The target was a bacterial DUF4248 domain-containing protein, possibly a single domain of it.

Target sequence: MEDFINRSYTKKELGLMYFPESMPRTAVNHLMSWIRRCQPLWDELQEMGYEKTCKSFTPKQVKAIIDNLGEPGY

Starting antibody Fv, numbered sequentially along each chain: VH: QVQLPESGPRLVKPSETLSLTCSVSGESISTKRLFWTWIRQHPGKGLEWIGNINARGYTYYSPSLKTRLTISIDTSKNQFYLRLNSATAADTAVYYCARIVWGAGSPGSLVPGMDVWGQGTTVTVSS VL: DIVMTQSPLSLPVTPGEPASISCRSSQSDDDDDDDAFLDWYLQKPGQSPQLLIYLASNRVSGVPDRFSGSGSGTYFTLKISRVEAEDVGVYYCMQDLQQLKTFGQGTKVEIK

Every structure and outcome here came from computational prediction, and none was measured.

## Trial 1: VH F35Y, VH Y58S, VL D96P

With VH F35Y, VH Y58S and VL D96P, the antibody was predicted to bind far more loosely than the starting design, our first incumbent. VH F35 had rested on the target's C38 and P40, VH Y58 had touched Q39 and P40 and hydrogen-bonded to D43, and the VL D96 backbone had bonded to R37. The variant could not be placed reliably, so we could not tell which change mattered.

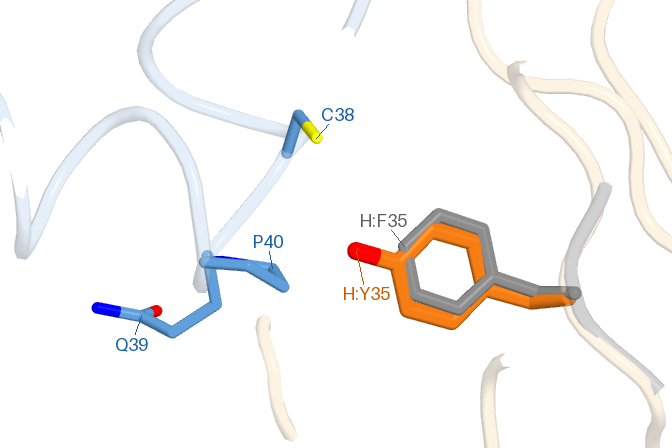
VH F35Y by the target's C38, Q39 and P40, overlaid on the earlier pose, with the old side chain gray, the new one orange and target residues blue. Each close-up shows one of several predicted models, with close polar atoms joined by dashes; some don't hold up in repeat predictions, and the text doesn't count them.

## Trial 2: VL F37L

Making VL F37L would probably compromise binding. The phenylalanine, in CDR-L1, had lain against the target's S33, W34 and R37. Leucine perhaps lacked the reach to cover that patch, though no dependable pose emerged to show it.

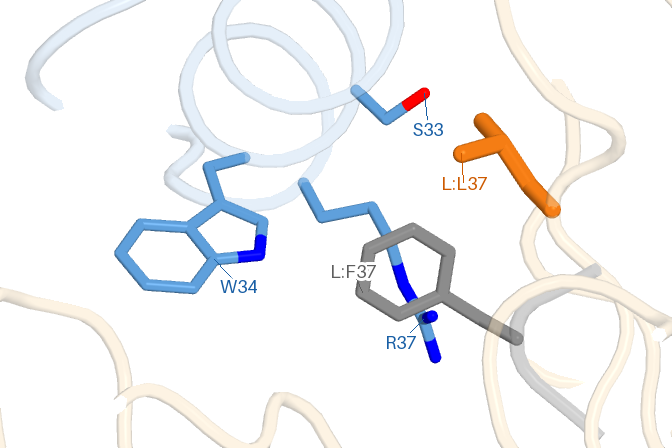
VL F37L near the target's S33, W34 and R37.

## Trial 3: VH A104P

Following VH A104P, predicted affinity rose sharply. In CDR-H3, alanine had touched the target's Y18 and made a backbone hydrogen bond with L69. Proline nestled against Y18, F19, W34 and L69. It has no backbone NH to donate, but VH G105 took over the bond to L69, and VH S106 paired with the E71 backbone.

Fuller hydrophobic packing and a stiffer loop probably outweighed the contacts lost between VH P107 and the target's Y74 and between VL Q99 and Q39. This became the incumbent.

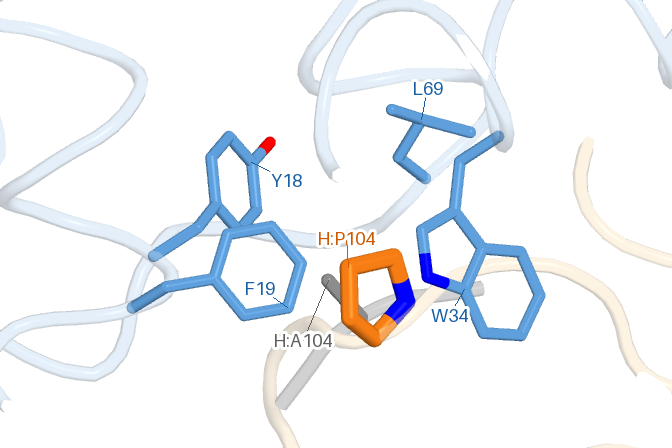
VH A104P among the target's Y18, F19, W34 and L69.

## Trial 4: VH G105E, VL D33E, VL F37I

Set VH G105E, VL D33E and VL F37I against the incumbent, and the predicted advantage lay heavily with the incumbent. VH E105 lost glycine's backbone bond to the target's L69. VL I37 met R36 and R37 in place of W34 and R37, while VL E33 grazed R25 instead of H30 and S33. The whole pose shifted and VH K32 lost its salt bridge to D67, so no single mutation could be blamed.

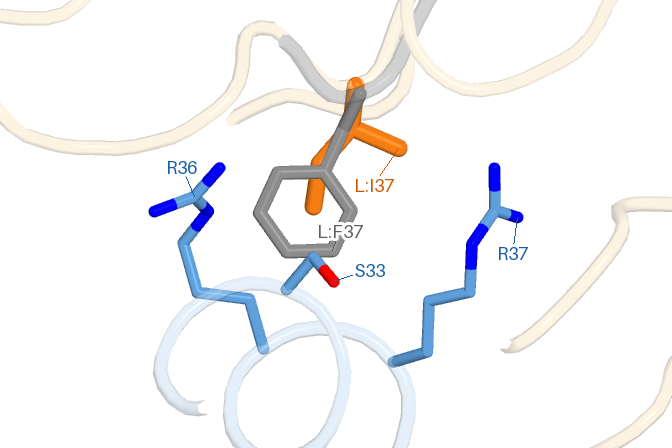
VL F37I by the target's S33, R36 and R37, with the old binder overlaid on the new pose.

## Trial 5: VH G105N

Introducing VH G105N brought a decline in predicted binding. Asparagine reached the target's Y74, but the backbone bond to L69 disappeared, as did the neighboring one between VH S106 and E71. Glycine's small size and flexibility probably let the loop lie close enough for that pairing.

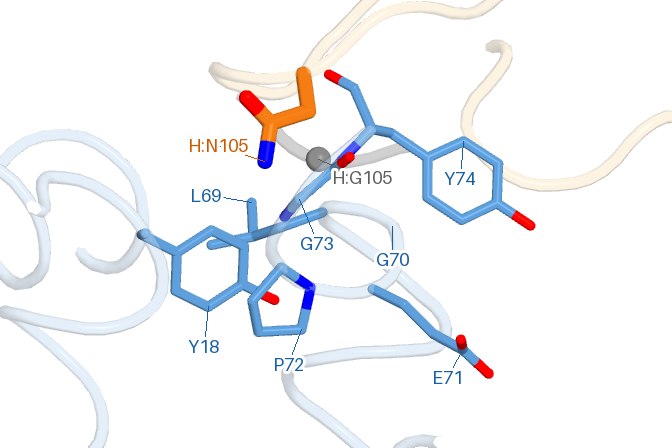
VH G105N beside the target's Y18 and the stretch from L69 to Y74.

## Trial 6: VH P104L

As for VH P104L, the variant was predicted to bind far more loosely. Leucine kept the target's F19 and W34 and, like alanine earlier, bonded to the L69 backbone. But it gave up proline's packing against Y18 and L69, and VH F35 slipped off C38. The site seemed to reward proline's compact, rigid shape more than hydrophobic bulk.

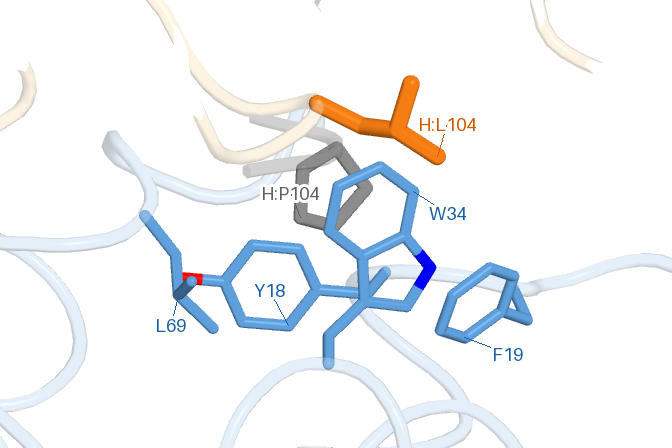
VH P104L among the target's Y18, F19, W34 and L69.

## Trial 7: VH R56N, VL D29E, VL D33Y

If VH R56N, VL D29E and VL D33Y were made, binding would probably suffer. Salt bridges vanished from VH R56 to the target's E44 and from VL D29 to R37, even though glutamate kept the latter position's charge. VL Y33 settled against N29 and S33, where aspartate had only brushed H30 and S33. The new packing plausibly failed to repay the lost charge pairs.

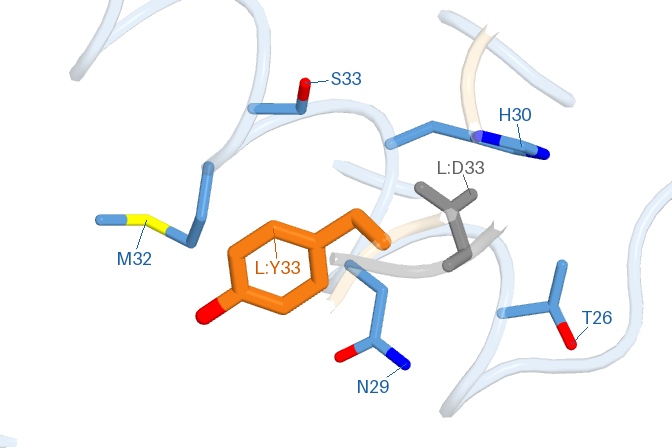
VL D33Y near the target's T26, N29, H30, M32 and S33.

## Trial 8: VH G105Y, VH S106R, VL F37G

Predicted affinity fell after VH G105Y, VH S106R and VL F37G. VH Y105 lost the backbone bond to the target's L69, and VL G37 left W34 and scarcely reached R37. VH R106 still bonded to the E71 backbone, as serine had, and also touched G73. Elsewhere, VH K32 traded D67 for E71 as its salt-bridge partner. Either loss could have contributed, and arginine's own effect stayed unknown.

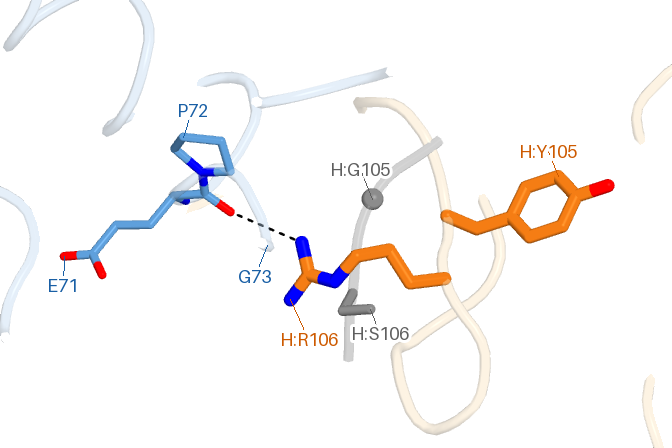
VH S106R and G105Y by the target's E71, P72 and G73, with the old binder overlaid on the new pose.

## Trial 9: VH F35L, VH P112L, VL L97F

Between the variant carrying VH F35L, VH P112L and VL L97F and the incumbent, the prediction strongly favored the incumbent. VH L35 kept the target's P40 but lost C38, VH L112 lost proline's contact with W34, and VL F97 lost even a faint touch on R37. VH Y58 also loosened its packing on Q39 and D43. All the new residues were hydrophobic, suggesting that the trouble was shape.

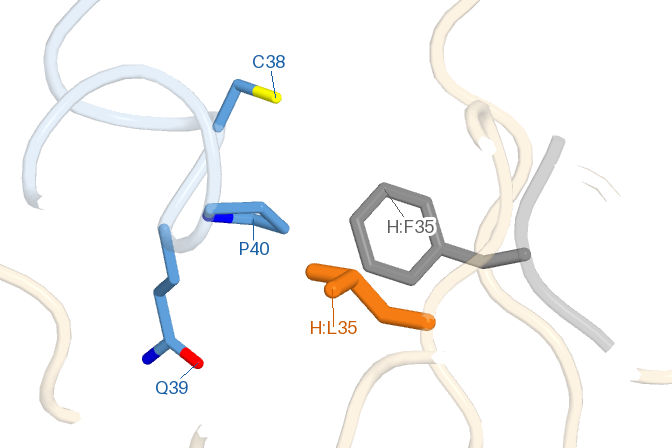
VH F35L by the target's C38, Q39 and P40.

## Trial 10: VL D33T, VL F37D, VL Q99W

Introducing VL D33T, F37D and Q99W gave a steep decline in predicted binding, with no trustworthy pose. VL D33 had only skimmed the target's H30 and S33, and VL Q99 its R36 and Q39, whereas VL F37 had pressed against W34 and R37. A short, charged aspartate beside that tryptophan was a reasonable suspect, but an untested one.

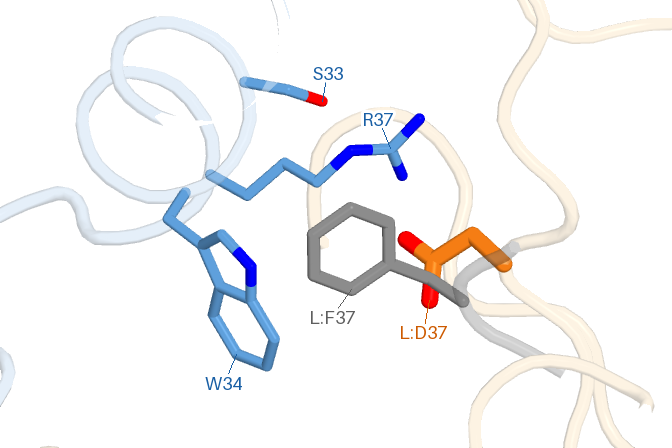
VL F37D near the target's S33, W34 and R37, overlaid on the earlier pose.

## Trial 11: VH P107R

With VH P107R, the antibody was predicted to bind more tightly. This CDR-H3 proline had no lasting contact in the incumbent. Arginine lay against the target's E71, formed a salt bridge and a backbone pairing with it, and reached the E2 backbone. A long, positive side chain apparently suited this acidic spot where the target's two ends met, and the swap also freed a backbone NH.

VH R33 gained bonds to the target's D67 and L69 backbones, although VH K32 lost its bridge to D67 and VH F35 its contact with C38. The mutation was carried forward.

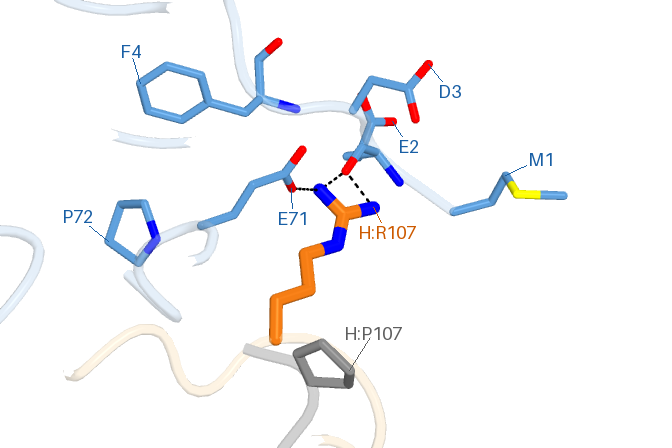
VH P107R by the target's M1, E2, D3, F4, E71 and P72.

## Trial 12: VH N54H, VL D35P, VL D96E

Making VH N54H, VL D35P and VL D96E would probably improve binding. VH H54 sat against the target's P40, which asparagine had only grazed. VL P35 covered H30, S33 and W34, where aspartate had lacked a stable contact, while VL E96 remained marginal at R37. VH F35 also regained C38, and VH R56 bonded to the P40 backbone.

Rings against the target's helical surface offered a plausible explanation, though no mutation was tested alone. All three entered the incumbent.

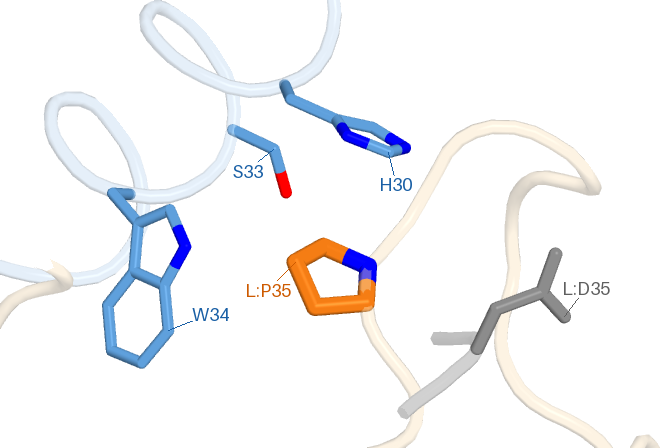
VL D35P against the target's H30, S33 and W34.

## Trial 13: VH W102L

Following VH W102L, predicted affinity dropped sharply. The CDR-H3 tryptophan had spanned the target's W34, R37 and C38 and hydrogen-bonded to the W34 backbone. Leucine, smaller and without a side-chain donor, kept only C38. Farther along the loop, VH S106 and R107 lost bonds to the G73 and E71 backbones, suggesting that the indole also steadied CDR-H3.

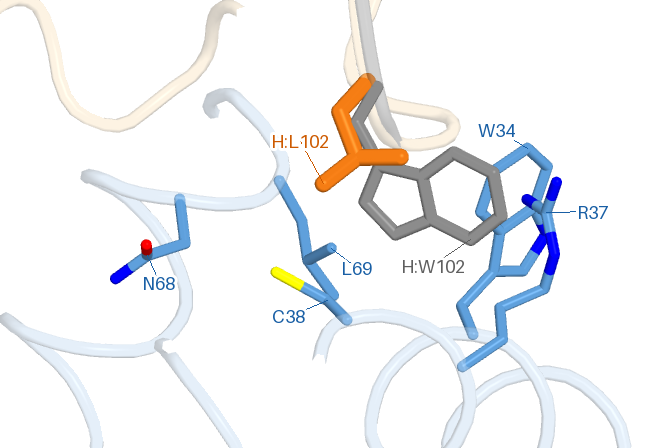
VH W102L by the target's W34, R37, C38, N68 and L69.

## Trial 14: VL F37K

VL F37K against the incumbent was a predicted tie, more or less, and phenylalanine stayed. Lysine preserved the packing against the target's W34 and R37, despite bringing a like charge near R37, while VH P112 lost touch with W34. Its long methylene chain may have stood in for the ring in a way that the shorter leucine had not.

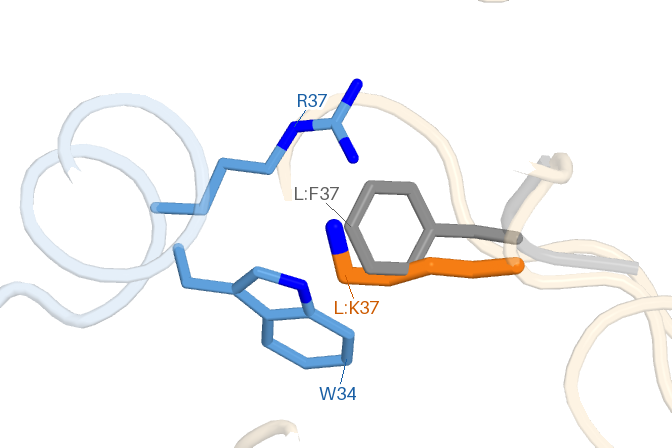
VL F37K against the target's W34 and R37.

## Trial 15: VH K32N

Introducing VH K32N gave no real shift in predicted binding, and it was not adopted. Asparagine kept lysine's packing against the target's D67 and N68 but gave up its salt bridge, by then with E44. That bridge had changed partners across designs and probably contributed little.

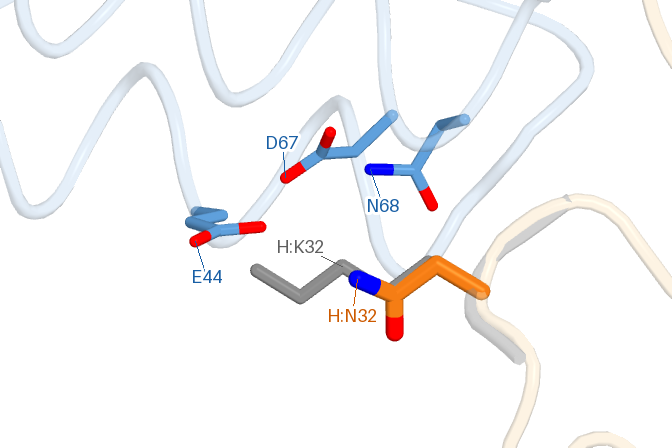
VH K32N near the target's E44, D67 and N68.

## Trial 16: VH R33T, VH W102Q, VL P35F

With VH R33T, VH W102Q and VL P35F, the antibody was predicted to bind far more loosely. VH R33 had stretched along the target's N68, L69 and G70 and bonded to the L69 backbone, whereas threonine merely touched L69. VH Q102 kept only C38, and VL F35 moved from H30, S33 and W34 to M32, S33 and R36. Given trial 13, losing the tryptophan might have been enough, though the others could have added to it.

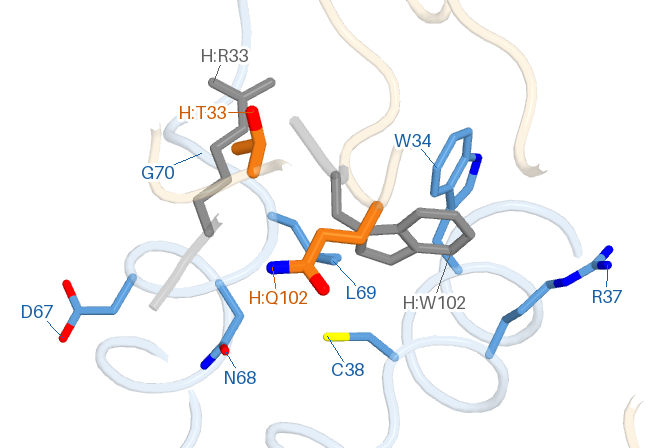
VH W102Q and R33T by the target's W34, R37, C38 and D67 to G70.

## Trial 17: VH F35D

If VH F35D were made, binding would probably be badly compromised. The CDR-H1 phenylalanine had covered the target's C38 and P40, and the variant yielded no reliable pose. A small, charged side chain was presumably a poor match for that nonpolar patch.

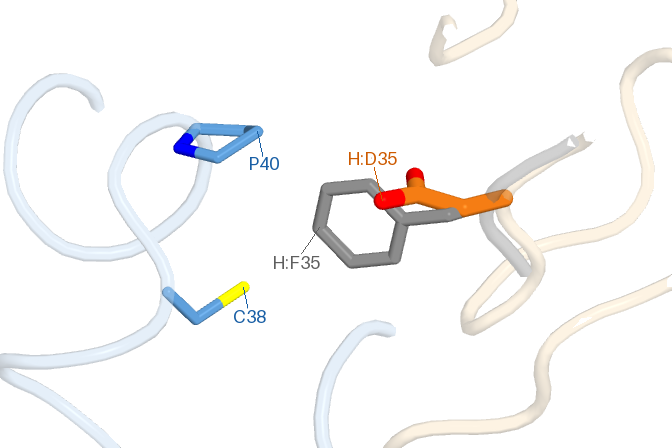
VH F35D by the target's C38 and P40, overlaid on the earlier pose.

## The final design and the target's preferences

The best design was that of trial 12, carrying VH N54H, A104P and P107R with VL D35P and D96E. It had a confidently modelled interface and was predicted to bind far better than the start.

Final sequences: VH: QVQLPESGPRLVKPSETLSLTCSVSGESISTKRLFWTWIRQHPGKGLEWIGNIHARGYTYYSPSLKTRLTISIDTSKNQFYLRLNSATAADTAVYYCARIVWGPGSRGSLVPGMDVWGQGTTVTVSS VL: DIVMTQSPLSLPVTPGEPASISCRSSQSDDDDDDPAFLDWYLQKPGQSPQLLIYLASNRVSGVPDRFSGSGSGTYFTLKISRVEAEDVGVYYCMQELQQLKTFGQGTKVEIK

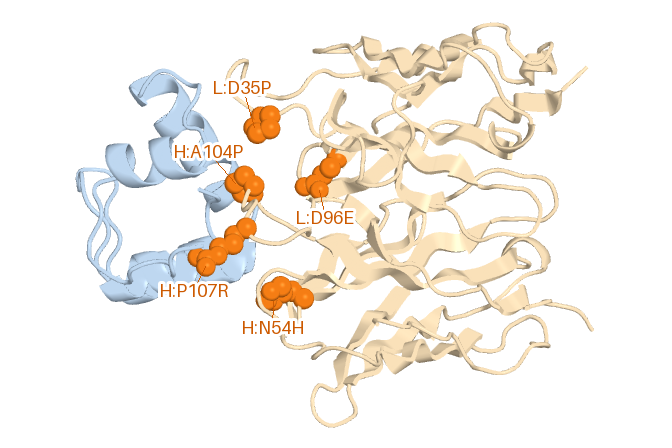
The final complex, with the target pale blue, the antibody pale orange and side chains that differ from the start as orange spheres.

The predictions favored close packing around the target's W34, with tryptophan at VH 102 and proline at VH 104, which also reached Y18, F19 and L69. They favored glycine at VH 105 for backbone pairing, arginine at VH 107 for the acidic termini, and phenylalanine at VH 35 over C38 and P40. At VL 37, phenylalanine or a long lysine served against W34 and R37, while the charge at VH 32 appeared dispensable.

Support for VH H54 and VL P35, and for keeping VH R33, VH Y58 and the salt bridges of VH R56 and VL D29, came only from combined mutations. The clearest things to avoid were leucine at VH 102, VH 104 or VL 37, a side chain at VH 105, and aspartate at VH 35.